# Reading an antibody interface on a HIT domain-containing protein

The target is a HIT domain-containing protein from Pseudomonadota: MSPSAWSLHPTLEKDTISIGDLPLSRVLVIKDANYPWLLLVPRRPDAVEIIDLNEIEQAQLTTEINRVARALKEITKPDKLNIAALGNVVPQLHVHIIARRTTDAAWPRPVWGAVPPLAHDPQEVEAFIAALRRKIWLS

The starting antibody Fv, with its heavy chain (HC) and light chain (LC) each numbered sequentially: VH: EVQLVQSGAEVKKPGASVKVSCKASGYTFTDNAMHWVRQAPGQGLEWIGGIAPYTGRTVYRRKFQGRVTMTADTSTSTVYMELSSLRSEDTAVYYCARWDPIQPLDVWGQGTLVTVSS VL: DVQVTQSPSSLSASVGDRVTITCRSSQSLFMILFGNALSWYLHKPGKAPQLLIYEGSSRASGVPDRFSGSGSGTDFTLTISSLQPEDFATYYCMQPYQSPVTFGQGTKVEIK

In silico complex, binder last:
Amino acid sequence: MSPSAWSLHPTLEKDTISIGDLPLSRVLVIKDANYPWLLLVPRRPDAVEIIDLNEIEQAQLTTEINRVARALKEITKPDKLNIAALGNVVPQLHVHIIARRTTDAAWPRPVWGAVPPLAHDPQEVEAFIAALRRKIWLS
Amino acid sequence: EVQLVQSGAEVKKPGASVKVSCKASGYTFTDNAMHWVRQAPGQGLEWIGGIAPYTGRTVYRRKFQGRVTMTADTSTSTVYMELSSLRSEDTAVYYCARWDPIQPLDVWGQGTLVTVSS
Amino acid sequence: DVQVTQSPSSLSASVGDRVTITCRSSQSLFMILFGNALSWYLHKPGKAPQLLIYEGSSRASGVPDRFSGSGSGTDFTLTISSLQPEDFATYYCMQPYQSPVTFGQGTKVEIK
């Protein structure tokens, strides 16, 4: 099978800010200021399910989820993390990592559709991204 | 059956405040946000903001920030919207509407006419 | 802010006519989890607005088959396939894609 070059799904690109690449995954911030909300997108052509990754790739994905989740937890000090993969609309494999507070807009429900997305303050999101980059790539 | 029943019409003078209630029934009140939309005479629909009743978290359209307060009373399944420093251009029918994650603003209250006149 | 603009502002039509109303968004409304974030409402004087279409093309429960939604991304259409006397109303599109939630300016449909 000749793999095609990987590219980020247009909807994911539109609704996120790319903050960098790990060996397997692109790390993205969702454009919704209601929650500290990240995506990991494995850069494997044609991957739609976790089981489309081989065992080495699945282990690498778990390592990358752990690294990003720890950084998010340390920066945001949440009450809970939510980690999920949902691909009914955008089938390209992506993993959500969301810092939850008991006071957030959706608690105790999942964040999906709970309130309209809120645009980030540019300076606040830039500082958040800088903190994430330091924890994920420079520490 | 899901129903939203609002309080009755109000007449206010400029500078006063108005508090409109919206009582929900037929669903679990804390499962859904409640939003407010108004329509001034001869105008279209204008979103004001919303409240998540479980947490009390609110979001307001910027033009209303500082003049609007939304609250929820889970014991009575009722949302309130208070608009202060009323002006004549605040004359409108005010609607509450339920925010469903799949079908936003799927069920609406009957509307409350607020008239602001000197 | 995401703007949605309707066309036309008003129209007159006869019972049985096919009516088409368009809604254009200032940016794509396609969401990661929900697809096209666009709803259509019917509003008659003295009544509450009524949801007709959600997610661009899905008909709400109880809405007659003559109402249909189509389009994707930035361009959306509400079609009434055979206009009935009770369809005299103002129609609004609405985007829940991004706060603040915004409505189109409305399209008044008048029956001749």
């Amino acid at each position: 099978m000749s793999p095609s070059a990987w590219s980020l799904h247009p909807t994911l690109e539109k609704d996120t800010i790319s903050i960098g690449d790990l060996p397997l995954s692109r790390v993205l911030v969702i454009k919704d200021a209601n929650y500290p909300w990240l995506l990991l997108v494995p850069r494997r052509p044609d991957a739609v399910e976790i089981i489309d990754l081989n065992e080495i790739e699945q282990a690498q994905l778990t390592t990358e989820i752990n690294r990003v989740a720890r950084a998010l937890k340390e920066i945001t000090k949440p009450d809970k993390l939510n980690i999920a993969a949902l691909g009914n609309v955008v089938p390209q494999l992506h993993v959500h990592i969301i810092a939850r507070r008991t006071t957030d807009a959706a608690w105790p429900r999942p964040v999906w559709g709970a309130v309209p997305p809120l645009a980030h303050d540019p300076q606040e999101v830039e500082a958040f991204i800088a903190a994430l980059r330091r924890k994920i790539w420079l520490s | 059956e899901v129903q939203l029943v609002q309080s009755g019409a109000e007449v206010k003078k400029p500078g006063a405040s108005v508090k409109v209630s919206c009582k929900a029934s037929g669903y679990t009140f804390t499962d859904n946000a409640m939003h407010w939309v108004r329509q001034a005479p001869g105008q279209g629909l204008e979103w004001i903001g919303g409240i998540a009743p479980y947490t009390g978290r609110t979001v307001y359209r910027r033009k209303f920030q500082g003049r609007v307060t939304m609250t929820a009373d889970t014991s009575t399944s009722t949302v309130y919207m208070e608009l202060s420093s009323l002006r004549s251009e605040d004359t409108a029918v005010y609607y509450c509407a339920r925010w469903d994650p799949i079908q936003p603003l799927d069920v609406w209250g009957q509307g409350t006419l607020v008239t602001v006149s000197s | 802010d995401v703007q949605v603009t309707q066309s036309p502002s008003s129209l007159s039509a006869s019972v049985g006519d096919r009516v088409t109303i368009t809604c254009r968004s200032s940016q794509s409304l396609f969401m990661i989890l929900f697809g096209n974030a666009l709803s259509w409402y019917l509003h008659k004087p003295g009544k509450a607005p009524q949801l007709l279409i959600y997610e661009g093309s899905s008909r709400a429960s109880g809405v007659p088959d003559r109402f249909s939604g189509s389009g994707s991304g930035t361009d959306f259409t509400l079609t009434i396939s055979s206009l009935q006397p009770e369809d005299f109303a103002t129609y609004y599109c609405m985007q829940p894609y991004q706060s603040p939630v915004t409505f189109g300016q409305g399209t008044k449909v008048e029956i001749k």

Every structure here is predicted, and every verdict on binding is computed from those structures, not measured.

## The HC loops and their LC neighbours

HC Arg57 hydrogen-bonds to the backbone of target Thr103 and rests against Asp104 and Ala105. What happens when Arg57→Asp reverses its charge?

Result: The mutant ranks far worse than the start, and the model cannot place it reliably. Aspartate probably fails to reach the backbone and may repel target Asp104.

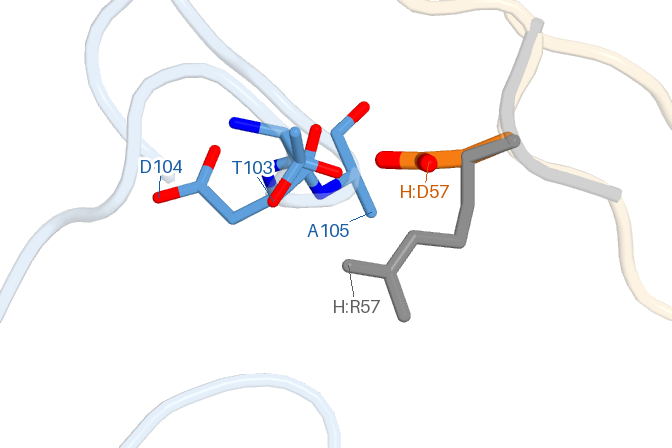
HC Arg57→Asp is laid onto the earlier pose, with the old side chain gray, the new one orange, and target Thr103, Asp104 and Ala105 blue. Here and below, any dashes link polar atoms that lie close in one sampled model; the text goes by what most predictions agree on, which may be fewer bonds.

HC Pro101 lies against target Gly113, while LC Ser99 contacts target Leu118 and shares a backbone hydrogen bond with Pro117. How does HC Pro101→Thr with LC Ser99→Ile fare?

Result: Binding is predicted to weaken greatly, and no dependable arrangement emerges. Lost proline rigidity or crowding by isoleucine could be responsible.

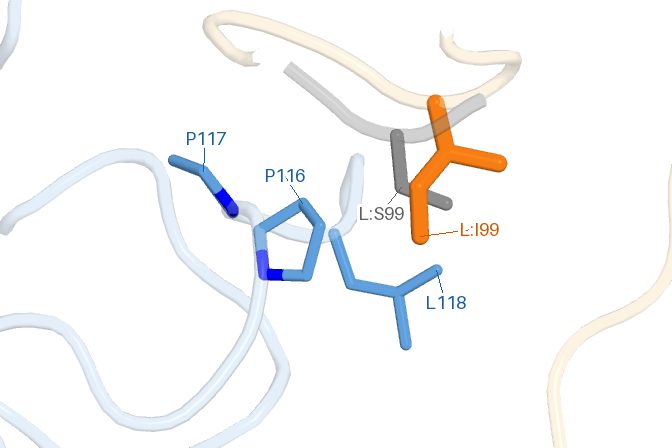
LC Ser99→Ile is shown beside target Pro116, Pro117 and Leu118.

Suppose that proline changes through HC Pro101→Asp, while LC Ser28→Ala alters a contact with target Lys14. What follows?

Result: This mutant is much less likely to bind, by the model, and its placement is uncertain. Both pairs remove the proline, which suggests that it shapes its loop, though neither isolates it.

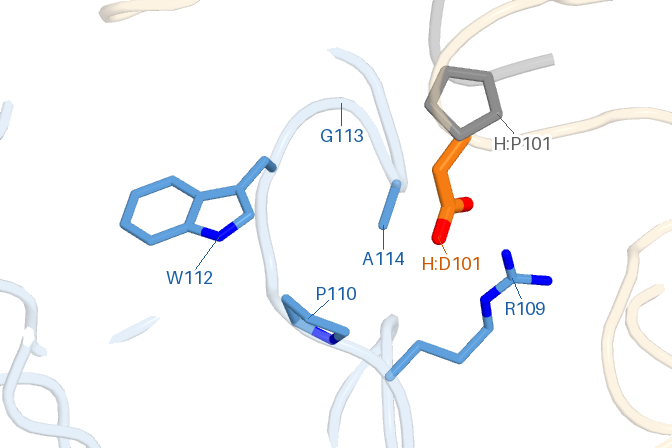
HC Pro101→Asp appears with target Arg109, Trp112 and Gly113.

## LC loops CDR-L1 and CDR-L3

LC Gly35 only grazes target Val89. What does Gly35→Val do?

Result: The modelled interface deteriorates sharply, leaving no trustworthy contacts to inspect. The loop may need a backbone bend or a tight clearance that glycine allows.

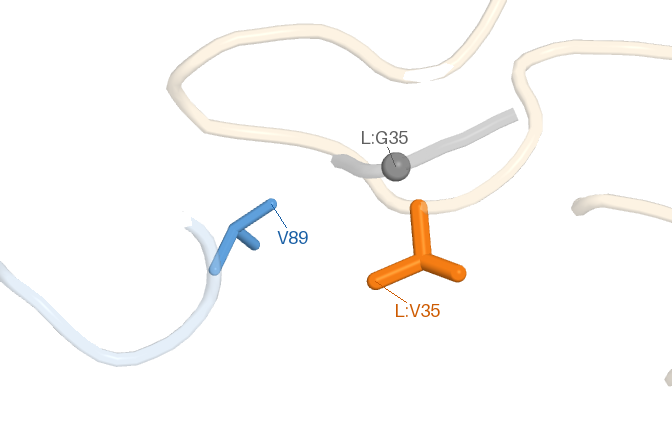
LC Gly35→Val is drawn next to target Val89.

And if LC Ser28→Tyr alone puts an aromatic ring where serine meets target Lys14?

Result: It ranks far worse, with no convincing bound arrangement. The ring may be too bulky, but there are no reliable contacts to confirm this. The start remains the current lead.

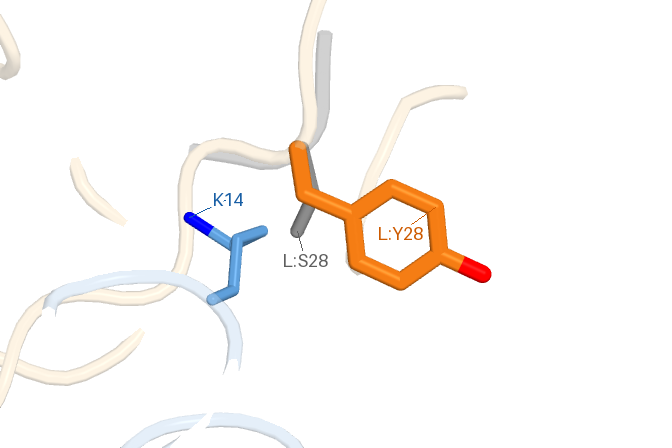
LC Ser28→Tyr is shown with target Lys14.

LC Leu33 sits against target Leu86 and Trp112. How does Leu33→Glu, a charge beside hydrophobic residues, compare?

Result: The modelled interface improves, and this mutant becomes the current lead. Glutamate keeps both contacts, leans on target His96, and hydrogen-bonds to His94, His96 and the Gly87 backbone. Its carbon stem apparently serves the hydrophobic neighbours while its carboxylate satisfies polar groups that leucine cannot. Elsewhere, LC Ile32 gains contact with target Thr11, and HC Arg57 loses its hydrogen bond in this prediction.

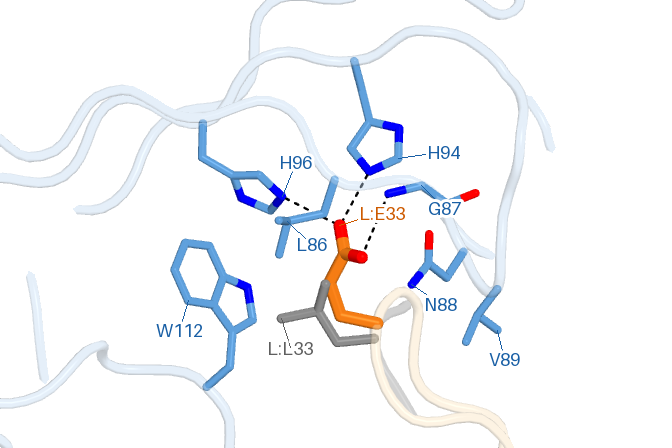
LC Leu33→Glu sits among target Leu86, Gly87, His94, His96 and Trp112.

LC Gln98 brushes target Pro116, Pro117 and Ala119, next to where LC Ser99 meets target Pro117 and Leu118. What comes of Gln98→Met with Ser99→Ala?

Result: The pair is predicted to strengthen binding, and both are kept. Methionine makes only glancing contact, while alanine gives up target Leu118 but retains the backbone bond to Pro117. These contacts do not explain the gain, and neither mutation can be credited alone.

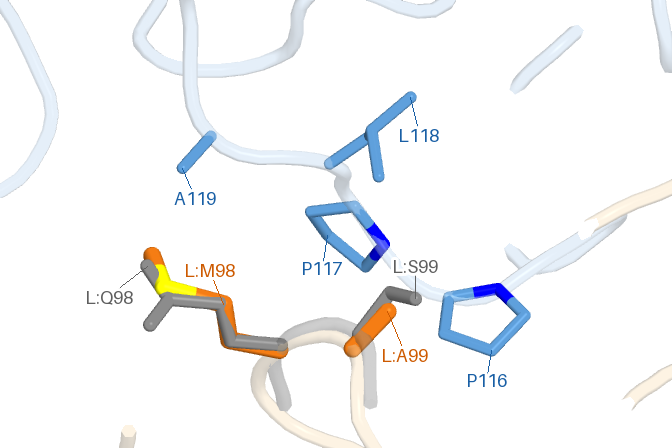
LC Gln98→Met and Ser99→Ala appear along target Pro116 through Ala119.

LC Phe34 covers target Trp112 and Gly113. What is the effect of Phe34→Leu?

Result: The mutant ranks better and takes over as the current lead. Leucine keeps only the Trp112 contact. A smaller side chain may fit more comfortably, although the contacts show no clear cause.

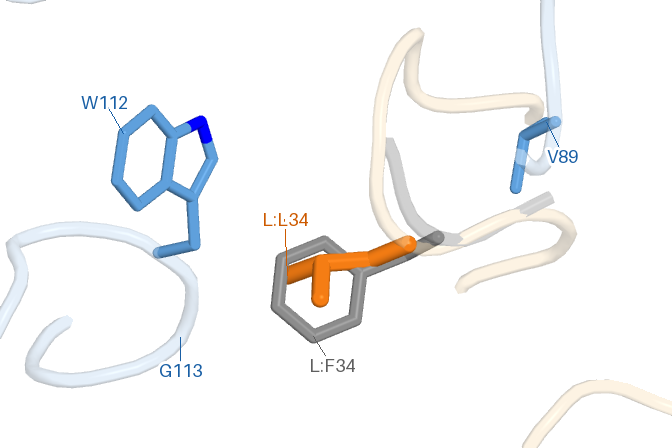
LC Phe34→Leu is drawn with target Val89, Trp112 and Gly113.

LC Glu33 now hydrogen-bonds to target His94, His96 and Gly87. How does the model respond to Glu33→Arg?

Result: Predicted binding weakens greatly, so glutamate stays. Arginine forms a salt bridge with target Asp32 and touches Trp37 and Trp112, but the glutamate's hydrogen bonds vanish, and LC Leu34 loses target Trp112. The salt bridge seems a poor exchange for that network.

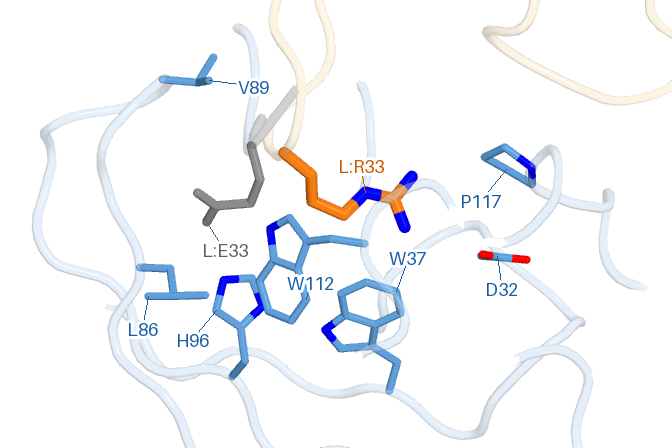
LC Glu33→Arg is shown with target Asp32, Trp37, His96 and Trp112.

## The target stretch from Trp107 to Pro117

HC Trp99 hydrogen-bonds to the backbone of target Gly113 and presses on Pro116, while LC Met31 contacts target Pro117. Where does HC Trp99→Leu with LC Met31→Arg rank?

Result: It ranks about level, and the current lead stands. Leucine loses the hydrogen bond but contacts target Val115 and Pro116, and arginine only skims target Thr11, Asp15 and Val89. The backbone of LC Ile32 gains a bond to target Asp15, so gains and losses may cancel.

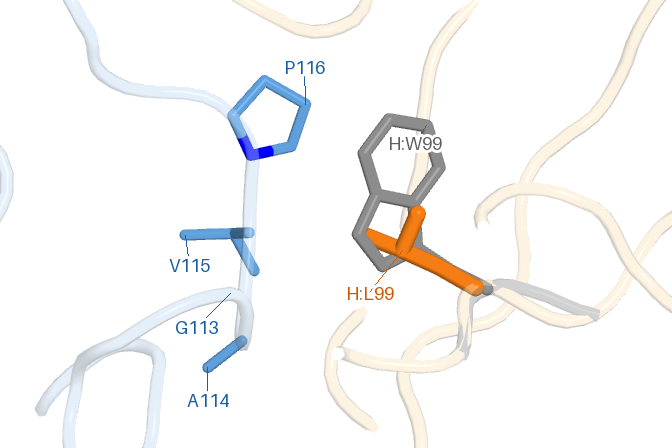
HC Trp99→Leu appears beside target Gly113 through Pro116.

HC Tyr54 rests on target Trp107 and Pro108. What if Tyr54→Leu accompanies LC Met31→His, again altering the contact with target Pro117?

Result: The modelled interface deteriorates, and neither is kept. Leucine holds Trp107 but loses Pro108, and histidine hardly reaches the target, although LC Leu34 picks up target Gly113. Reduced packing against either target proline could explain the decline.

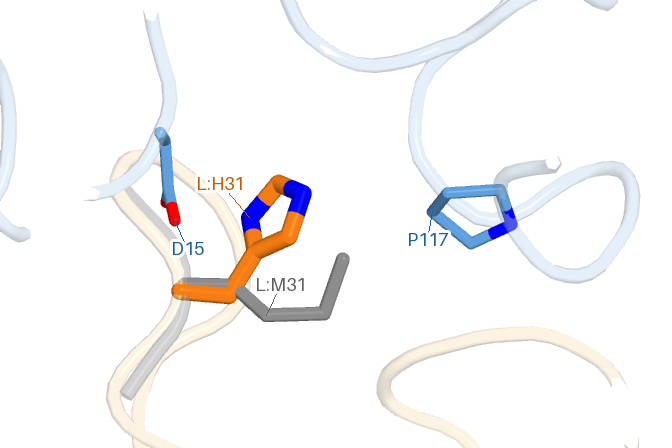
LC Met31→His is drawn with target Asp15 and Pro117.

HC Ala33 lightly touches target Ala114, and LC Ala37 has no consistent target contact. What do HC Ala33→Ser and LC Ala37→Arg do together?

Result: The mutant is more likely to bind, by the model, and becomes the current lead. Serine hydrogen-bonds to the Ala114 backbone, while arginine just grazes target Gly113. HC Trp99 adds contact with target Val115, and the LC Ile32 backbone bonds to target Asp15. The new hydroxyl is a plausible contributor, but the gain belongs to the pair.

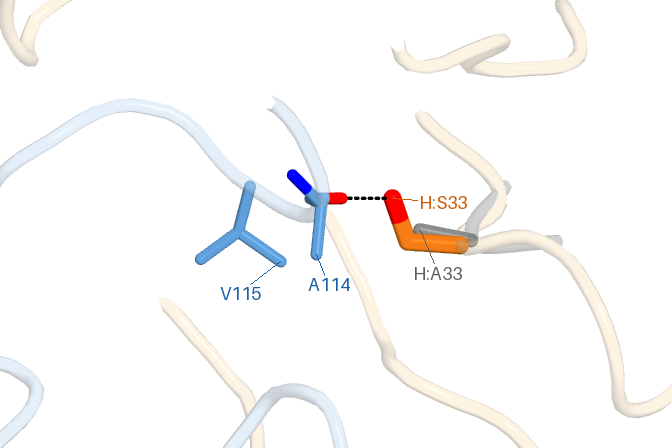
HC Ala33→Ser is shown near target Ala114 and Val115.

What about HC Tyr54→Phe, which removes the hydroxyl from the ring lying on target Trp107 and Pro108?

Result: Predicted binding is essentially unchanged, and tyrosine stays. Phenylalanine preserves both contacts, suggesting that the ring does the work.

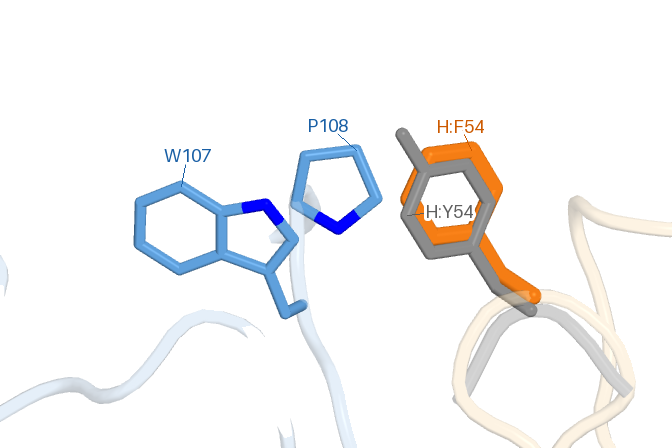
HC Tyr54→Phe appears against target Trp107 and Pro108.

## CDR-L1 at the target helix and histidines

LC Phe30 contacts target Thr11 and Val89, and its backbone bonds to target Lys14. How does Phe30→Leu compare?

Result: The two rank about the same, so phenylalanine remains. Leucine keeps Thr11 and the backbone bond but loses Val89, a contact that appears dispensable.

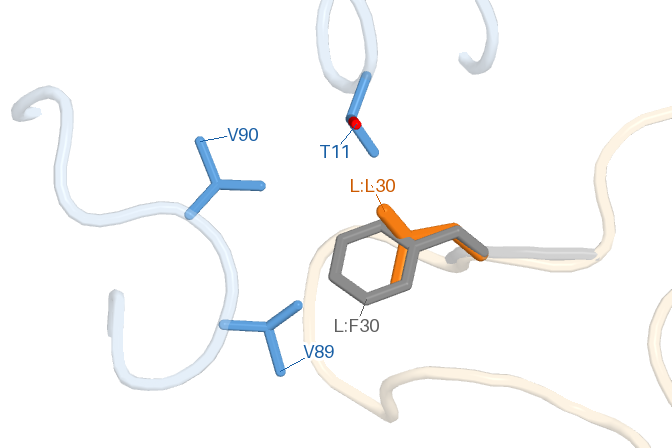
LC Phe30→Leu is drawn with target Thr11, Val89 and Val90.

LC Glu33→Asp shortens the side chain that reaches target Gly87, His94 and His96, while LC Val101→Leu enlarges one touching target Pro116. What is their joint effect?

Result: They are predicted to weaken binding and are dropped. Aspartate still bonds to both histidines but loses the Gly87 bond and the packing on His96, while leucine keeps Pro116. The bond to target Ala114 passes from HC Ser33 to HC Trp99, HC Val59 meets target Leu118, and LC Leu34 meets target Gly113. Aspartate may be too short, though the larger leucine could also shift the fit.

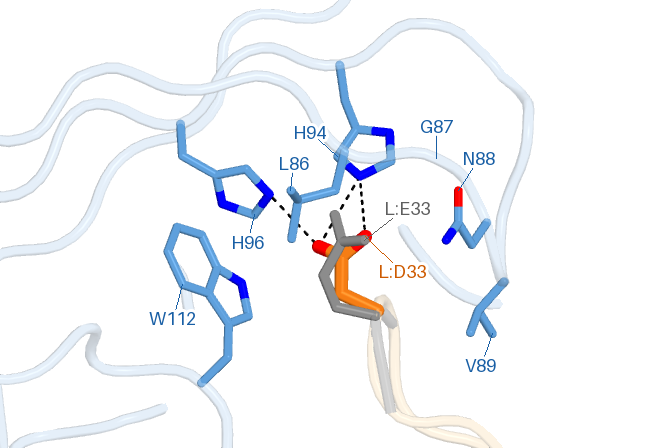
LC Glu33→Asp is shown among target Leu86, Gly87, His94, His96 and Trp112.

LC Ile32 nestles among target Thr11, Leu12, Asp15 and Val90, whereas LC Arg37 skims target Gly113. What happens with Ile32→Ser and Arg37→Tyr?

Result: The mutant ranks worse and is set aside. Serine hydrogen-bonds to Asp15 and, through its backbone, to Val90, but isoleucine's packing is gone, and tyrosine remains peripheral. HC Asp31, LC Met31 and LC Leu34 also lose packing on target Arg109, Pro117 and Trp112, respectively. The added polar bonds probably cannot repay these losses, though either mutation may contribute.

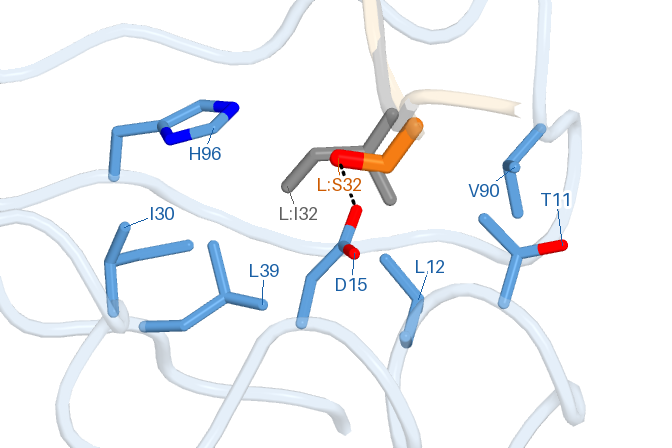
LC Ile32→Ser appears with target Thr11, Leu12, Asp15 and Val90.

## The whole interface

The best design overall carries HC Ala33→Ser with LC Leu33→Glu, Phe34→Leu, Ala37→Arg, Gln98→Met and Ser99→Ala. It ranks far better than the start, and its interface is confidently predicted.

Its sequence is: VH: EVQLVQSGAEVKKPGASVKVSCKASGYTFTDNSMHWVRQAPGQGLEWIGGIAPYTGRTVYRRKFQGRVTMTADTSTSTVYMELSSLRSEDTAVYYCARWDPIQPLDVWGQGTLVTVSS VL: DVQVTQSPSSLSASVGDRVTITCRSSQSLFMIELGNRLSWYLHKPGKAPQLLIYEGSSRASGVPDRFSGSGSGTDFTLTISSLQPEDFATYYCMQPYMAPVTFGQGTKVEIK

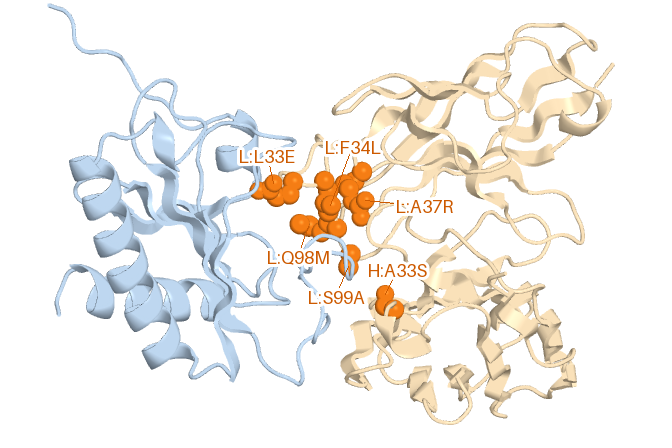
The final complex shows the target in pale blue and the binder in pale orange, with side chains that differ from the start as orange spheres.

So what does this target want? The predictions favor glutamate at LC 33, long enough to reach target Gly87 as well as His94 and His96. They favor hydrophobic residues on either side: isoleucine at LC 32 against the target helix, and leucine over phenylalanine at LC 34 against target Trp112. LC 30 accepts either phenylalanine or leucine.

Along target Thr103 to Pro117, the favored design offers arginine at HC 57, whose Thr103 bond is present again in the final model, and an aromatic ring at HC 54. Paired mutations give less direct support for proline at HC 101, serine at HC 33 and a small residue at LC 99. Untested contacts include HC Asp31 with target Arg109 and LC Tyr97 with target Lys14 and Asp15.

The predictions argue against reversing the charge at LC 33 or HC 57, and against adding bulk at LC Ser28 or Gly35.